# Side-chain swaps in a minibinder against the pEK499-p136 HEPN domain protein

The binder covers a largely helical surface of the bacterial pEK499-p136 HEPN domain-containing protein, where nonpolar patches lie among charged and polar side chains. The 65-residue minibinder meets this surface with its N-terminal loop and its first and third helices.

Target sequence: MALSQEDNLLIQSYFTTAFLFELNNNDFLNSEFYKSLSFGDNYLKENLPTVGIDNQGTLLMGLYTMLVLPKEILSQKYPTEFNGLNNVIDTIQSASKSDYKSDSSGIDYIRHIRNSVAHAKVEFVPTISVTFTDQNSKGEICTITIPLEKVGVFLTALQSVFMKYIKVLQTNSTL

Starting binder sequence: RFNFYPDPEDLYLLLEAYRKHGKELGIEVSEEELDKLHKSIVKNKDYERVYEFFSKITDGEPPDF

Predicted starting complex, target first:
Amino acid sequence: MALSQEDNLLIQSYFTTAFLFELNNNDFLNSEFYKSLSFGDNYLKENLPTVGIDNQGTLLMGLYTMLVLPKEILSQKYPTEFNGLNNVIDTIQSASKSDYKSDSSGIDYIRHIRNSVAHAKVEFVPTISVTFTDQNSKGEICTITIPLEKVGVFLTALQSVFMKYIKVLQTNSTL
Amino acid sequence: RFNFYPDPEDLYLLLEAYRKHGKELGIEVSEEELDKLHKSIVKNKDYERVYEFFSKITDGEPPDF
């Protein structure tokens, strides 16, 4: 059975994003191979090493790909695993607060982060931290701050949940 | 600039969080097994094993070390 157009886009977006993470991990932009490449866009080739891969834009794209693009699929198919992300985030967050009544027994970090990314309510203190802000129609506000040096913990945990879905899609697909 | 993958110290925090999650699901992983896994991943930079560990635990299976 062929994959749906939506599932194909999830796979394509994930692999592209994960590829960027691997290129960064291997210092690709400083490699001799990168230097030898011919780009159709010379402005891009010359400036990309300065812009880098490990930047705020790439982080936001990765979070969008894994949290927003799948809509409700991860939370519906993997509710225990998805909710377990809250324990991971609680371990790495540096400053968080919530006015939400629903958070009285503990902040629902992953829900707030997903909403924050979807509404572009994400702020950076360069080299230091990222802050996610979520607000509902009642005026309740949640802010969650994660040190940038620890964001890899969150991303790796999120990839683990996302990969459970991706591997099921690849197992069930027809060539 | 920042890392998309955890440094070695933060990797241990992630693995411990998964170990705790596994215990809630009835999967026990000893501190010795966790430490062995952690050191192996750091040495080989094999983050695939992090995903495999999580996947086994959440499927209710004992992980390989």

All structures and outcomes here are computed predictions, plausible but untested by experiment. Each mutant is compared with the reference, the best design up to that point.

## 1. R1Y and Y18S

This pair of swaps is computed to be unfavorable. At the binder's N-terminus, Tyr1 lies against target Asp54 and Asn55 but cannot keep arginine's salt bridge to Asp54. In helix 1, the small Ser18 gives up tyrosine's contacts with target Val88, Ala157 and Ser160. Either loss could be responsible.

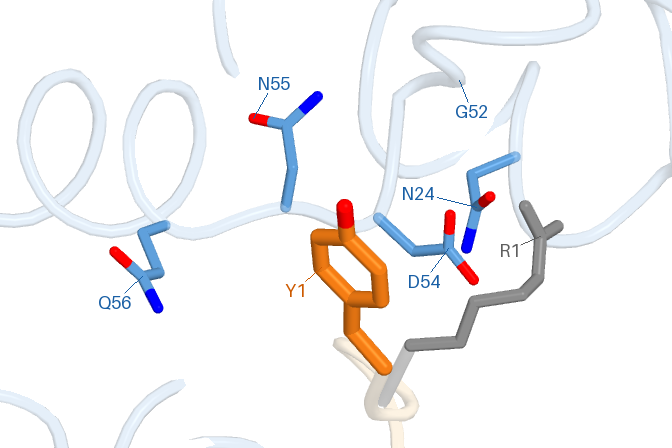
R1Y near target Asp54 and Asn55, with the old side chain in gray, the new one in orange and target residues in blue. Each close-up shows one of several predicted models, with close polar atoms joined by dashes; the text goes by what most predictions agree on, which may be fewer bonds.

## 2. Y5L and P6Y

Together, these loop swaps are computed to be strongly unfavorable. In the reference, binder Tyr5 rests on target Phe21, Glu22 and Asn25 and hydrogen bonds to Glu22, while Pro6 sits on target Gly152 and Val153. The mutant cannot be placed reliably. Leucine lacks the hydroxyl, and removing proline may loosen the loop.

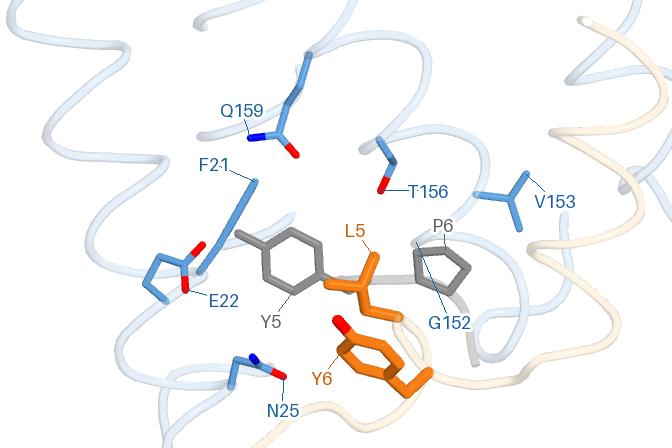
Y5L and P6Y overlaid on the reference pose, near target Phe21, Glu22, Gly152 and Val153.

## 3. R1F and D59E

This mutant is computed to be strongly favorable and becomes the reference. Binder Phe1 keeps contact with target Asp54 without the salt bridge, and Glu59 in helix 3 only grazes target Lys164, which aspartate had paired with. Binder Tyr51 gains contact with target Met163, while helix 1 loses target Thr80 and Thr91. These contacts do not explain so large a gain.

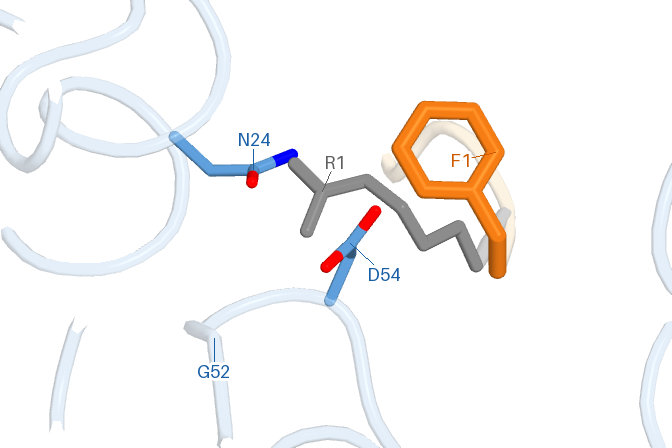
R1F beside target Asn24, Gly52 and Asp54.

## 4. F1Y, Y5L and V50A

The combination is computed to be strongly unfavorable, and its binding mode is uncertain. It adds a hydroxyl to the ring beside target Asp54, removes the tyrosine that bonds to target Glu22, and shortens the helix 3 valine resting on target Thr156. Y5L, shared with mutant 2, is a plausible cause.

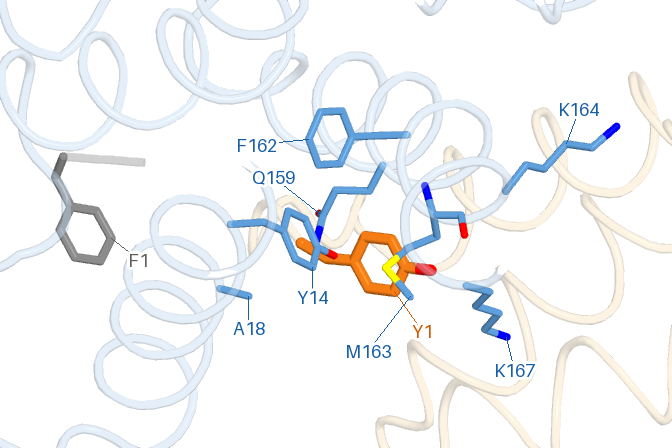
F1Y overlaid on the reference pose, with target Tyr14, Gln159, Phe162 and Met163.

## 5. A17T, Y18F and H21F

These helix 1 swaps are computed to be favorable, and all three carry forward. Thr17 reaches target Asn87 and Val88, where alanine had no lasting contact. Phe18 gives up the hydrogen bond to target Ser160 and settles on the nonpolar Val88 and Ala157. Binder Phe21 covers target Thr80, Asn83 and Gly84, whereas histidine only brushed Thr80. Fuller packing along the helix probably helps, as may a new backbone hydrogen bond between binder Asn3 and target Gly152.

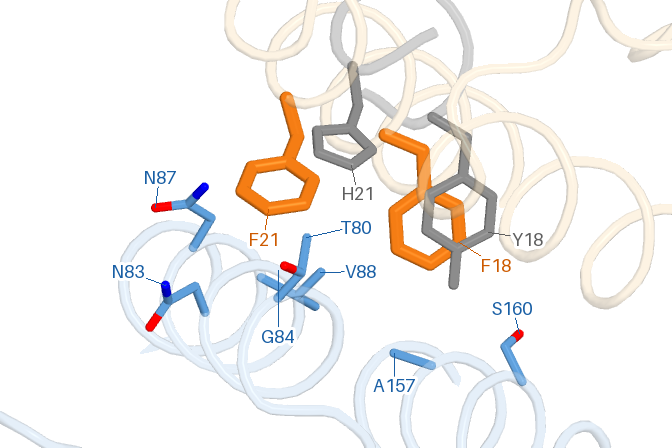
Y18F and H21F with target Thr80, Asn83, Gly84, Val88 and Ala157.

## 6. V50T and F54N

Making these two helix 3 positions polar is computed to be strongly unfavorable. In the reference, Val50 touches target Thr156, and the ring of binder Phe54 spans target Glu81, Ser160 and Val161. No dependable complex emerges for the mutant, possibly because it has too little nonpolar surface to fill this site.

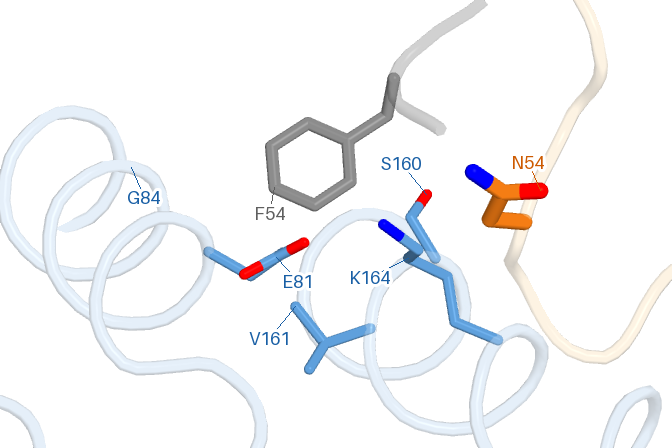
F54N overlaid on the reference pose, among target Glu81, Ser160 and Val161.

## 7. D10S, F21I and E59R

This mutant is computed to be strongly unfavorable, with no well-defined position on the target. It removes the acids that, in the current reference, form salt bridges with target Lys150 and Lys164, and Arg59 could repel the latter. The branched Ile21 may also fit over target Gly84 less well than a flat ring.

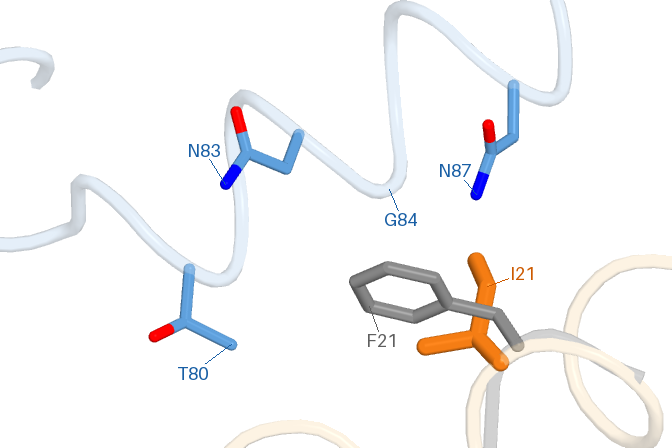
F21I overlaid on the reference pose, near target Thr80, Asn83 and Gly84.

## 8. E31D and E33Q

The effect of these helix 2 swaps is computed to be about neutral, and the reference stays. Neither position makes lasting contact with the target before or after, which is consistent with the result.

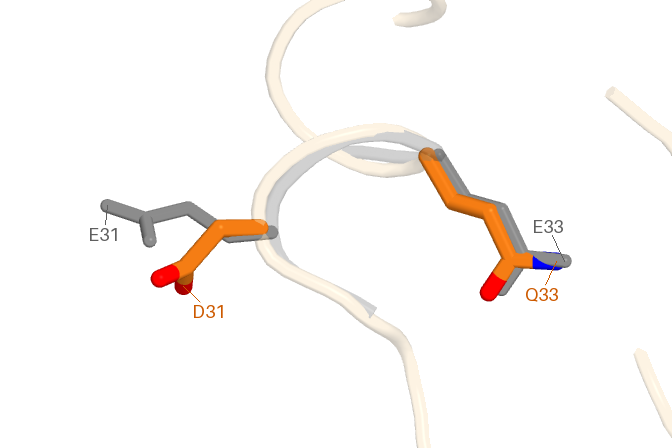
E31D and E33Q, with no target residue near enough to draw.

## 9. F4H, E52D and F54L

These swaps are computed to be strongly unfavorable and leave the binder's placement unresolved. Binder Phe4 normally occupies a pocket formed by target Phe21, Asn24, Ile53, Asp54, Thr58 and Leu155, whose nonpolar parts probably suit histidine poorly. In helix 3, Leu54 lacks the ring that covered target Val161. Binder Glu52 had only marginal contact with target Lys167.

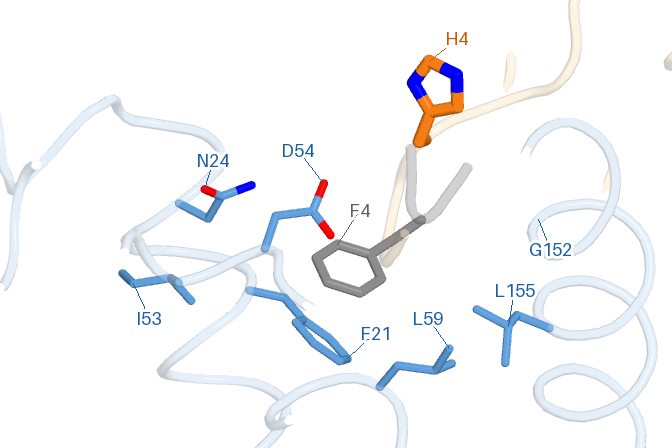
F4H among target Phe21, Asn24, Ile53 and Leu155.

## 10. F21V and Y51F

The pair is computed to be unfavorable. Binder Val21 merely skims target Gly84 and Asn87, losing the ring's coverage of Thr80 and Asn83. Binder Phe51 still lies on target Gln159, Ser160 and Met163 but has no hydroxyl to bond with Gln159. Both losses may contribute.

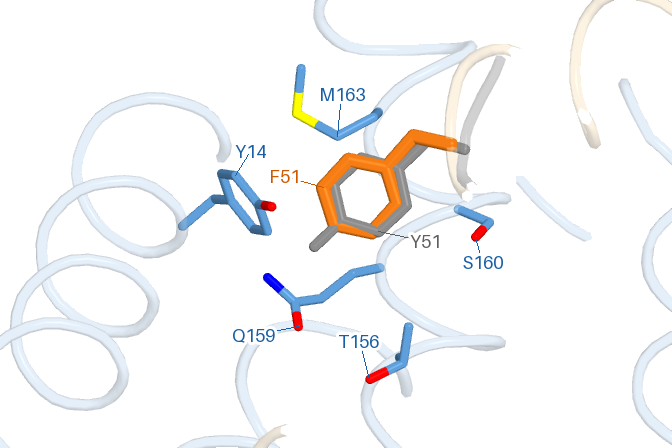
Y51F beside target Gln159, Ser160 and Met163.

## 11. F2I, Y5E and E24A

This set is computed to be strongly unfavorable, and no reliable arrangement is found. It removes the ring of binder Phe2 from a site that includes target Leu59, Leu148 and Val151. Glu5 would also bring a negative charge near target Glu22. Binder Glu24, in helix 1, scarcely reached target Asn87, so the loop swaps are the likelier causes.

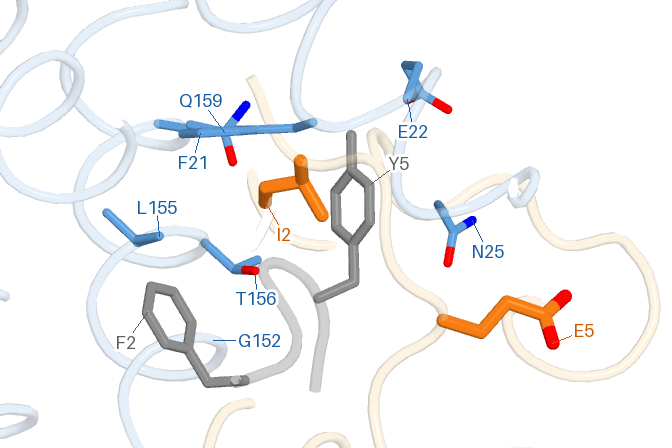
F2I and Y5E overlaid on the reference pose, with target Phe21, Glu22, Asn25 and Leu155.

## 12. Y5N and E59Q

Introducing these two amides is computed to be strongly unfavorable. The mutant's contacts cannot be assigned with confidence. Asn5 is probably too short to replace tyrosine against target Phe21 and Glu22, and the uncharged Gln59 cannot form a salt bridge with target Lys164.

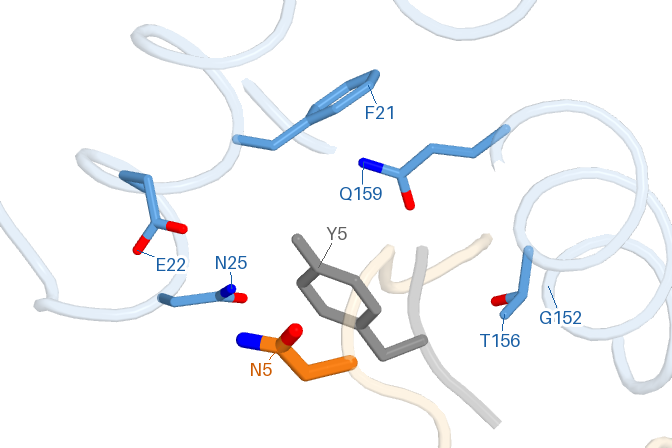
Y5N near target Phe21, Glu22 and Asn25.

## 13. E33Q and E59D

This mutant is computed to be favorable and becomes the reference. The restored Asp59 keeps the salt bridge to target Lys164, despite sitting near the like charge of target Glu81. Binder Glu52 gains a salt bridge to target Lys167. Gln33 makes no steady contact and was part of the neutral mutant 8, so E59D is the likelier contributor. That in turn suggests, without proving, that R1F drove the gain in mutant 3.

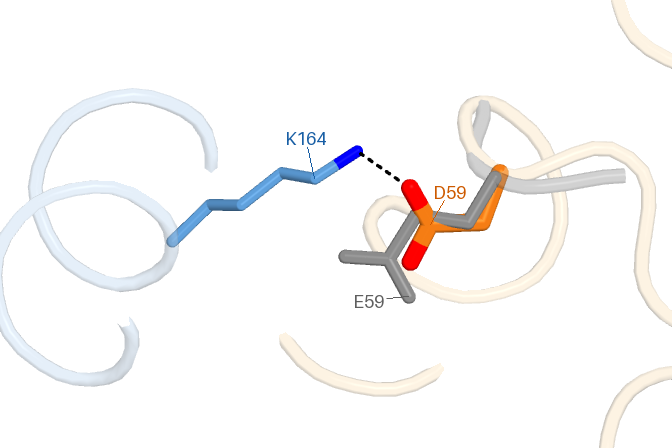
E59D beside target Lys164.

## 14. F4E, F21Q and Y51W

The three swaps are computed to be strongly unfavorable. Binder Glu4 leaves the phenylalanine pocket, hydrogen bonding to target Gln159 and approaching the like-charged Glu22. Binder Phe2 shifts toward the vacated site, and Asn3 loses its backbone bond, suggesting a rearranged loop. Binder Gln21 makes only glancing contacts, while Trp51 keeps tyrosine's packing but not its hydrogen bond.

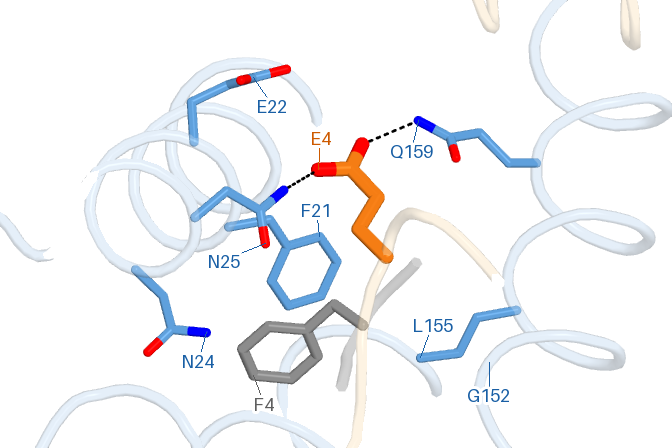
F4E with target Phe21, Glu22, Leu155 and Gln159.

## 15. F1R, F4Y and L25F

Taken together, these swaps are computed to be unfavorable. Binder Tyr4 hydrogen bonds to the backbone of target Ile53 but loses packing against Ile53 and Leu155, so the pocket may accommodate a hydroxyl poorly. Arg1 bonds to target Asp54 only through the backbone, and Phe25 touches target Thr80 just as leucine did.

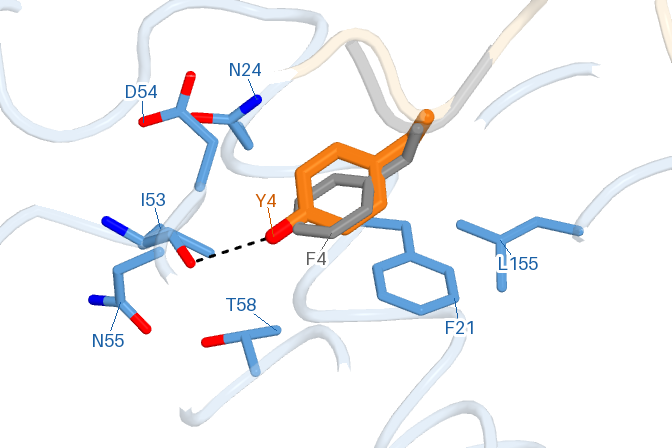
F4Y among target Phe21, Ile53, Thr58 and Leu155.

## 16. Y5Q and Y51I

Replacing these two tyrosines is computed to be strongly unfavorable. Binder Gln5 retains target Asn25 but loses Phe21 and Glu22. Binder Ile51 retains target Ser160 and Met163 but loses Gln159, and the salt bridge from Glu52 to target Lys167 also disappears. Each swap removes a ring and a hydrogen bond, which may explain the size of the effect.

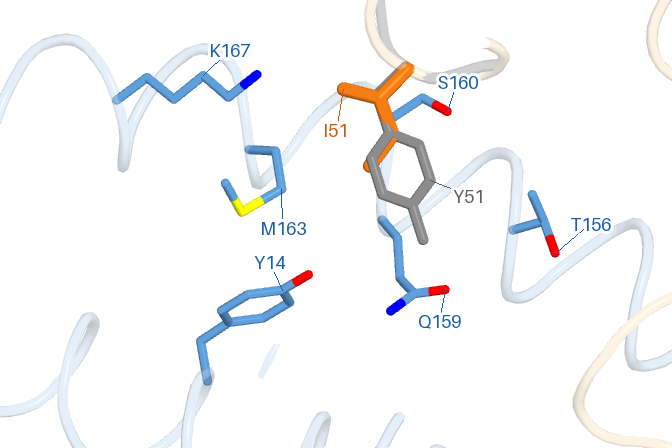
Y51I near target Gln159, Ser160, Met163 and Lys167.

## The resulting design

The best design overall is mutant 13, which carries R1F, A17T, Y18F, H21F and E33Q. It is computed to be strongly favorable relative to the start, and its interface is predicted with confidence.

Final binder sequence: FFNFYPDPEDLYLLLETFRKFGKELGIEVSEEQLDKLHKSIVKNKDYERVYEFFSKITDGEPPDF

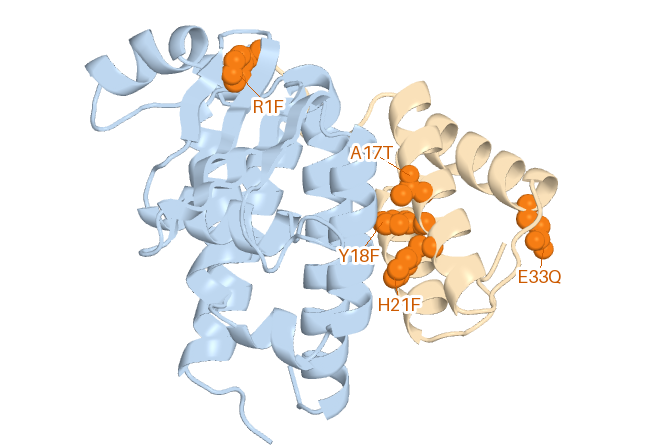
The final complex, with the target in pale blue, the binder in pale orange and side chains that differ from the start as orange spheres.

## What this target wants from a binder

Every mutant combines swaps, so preferences at single positions are inferences. In the binder's loop, the predictions favor aromatic residues: Phe1 against target Asp54, Phe2 and Phe4 in neighboring, partly nonpolar sites, and Tyr5 across target Phe21 and Glu22. Every mutant lacking Tyr5 is computed to be strongly unfavorable.

Along helix 1, they favor Thr17, Phe18 and Phe21 covering the target helix from Thr80 to Val88. In helix 3, they favor Val50 and Phe54 for nonpolar packing, and Tyr51 for its ring and its hydrogen bond to target Gln159. Binder Asp10, Glu52 and Asp59 pair with target Lys150, Lys164 and Lys167, with position 52 meeting Lys167 and position 59 meeting Lys164, where aspartate appears preferable to glutamate. Binder positions 31 and 33 seem to tolerate conservative swaps.

The predictions argue against adding polarity at binder position 4, replacing the rings at positions 2, 5, 21, 51 and 54 with smaller or more polar side chains, and neutralizing or reversing the acids that face the target's lysines.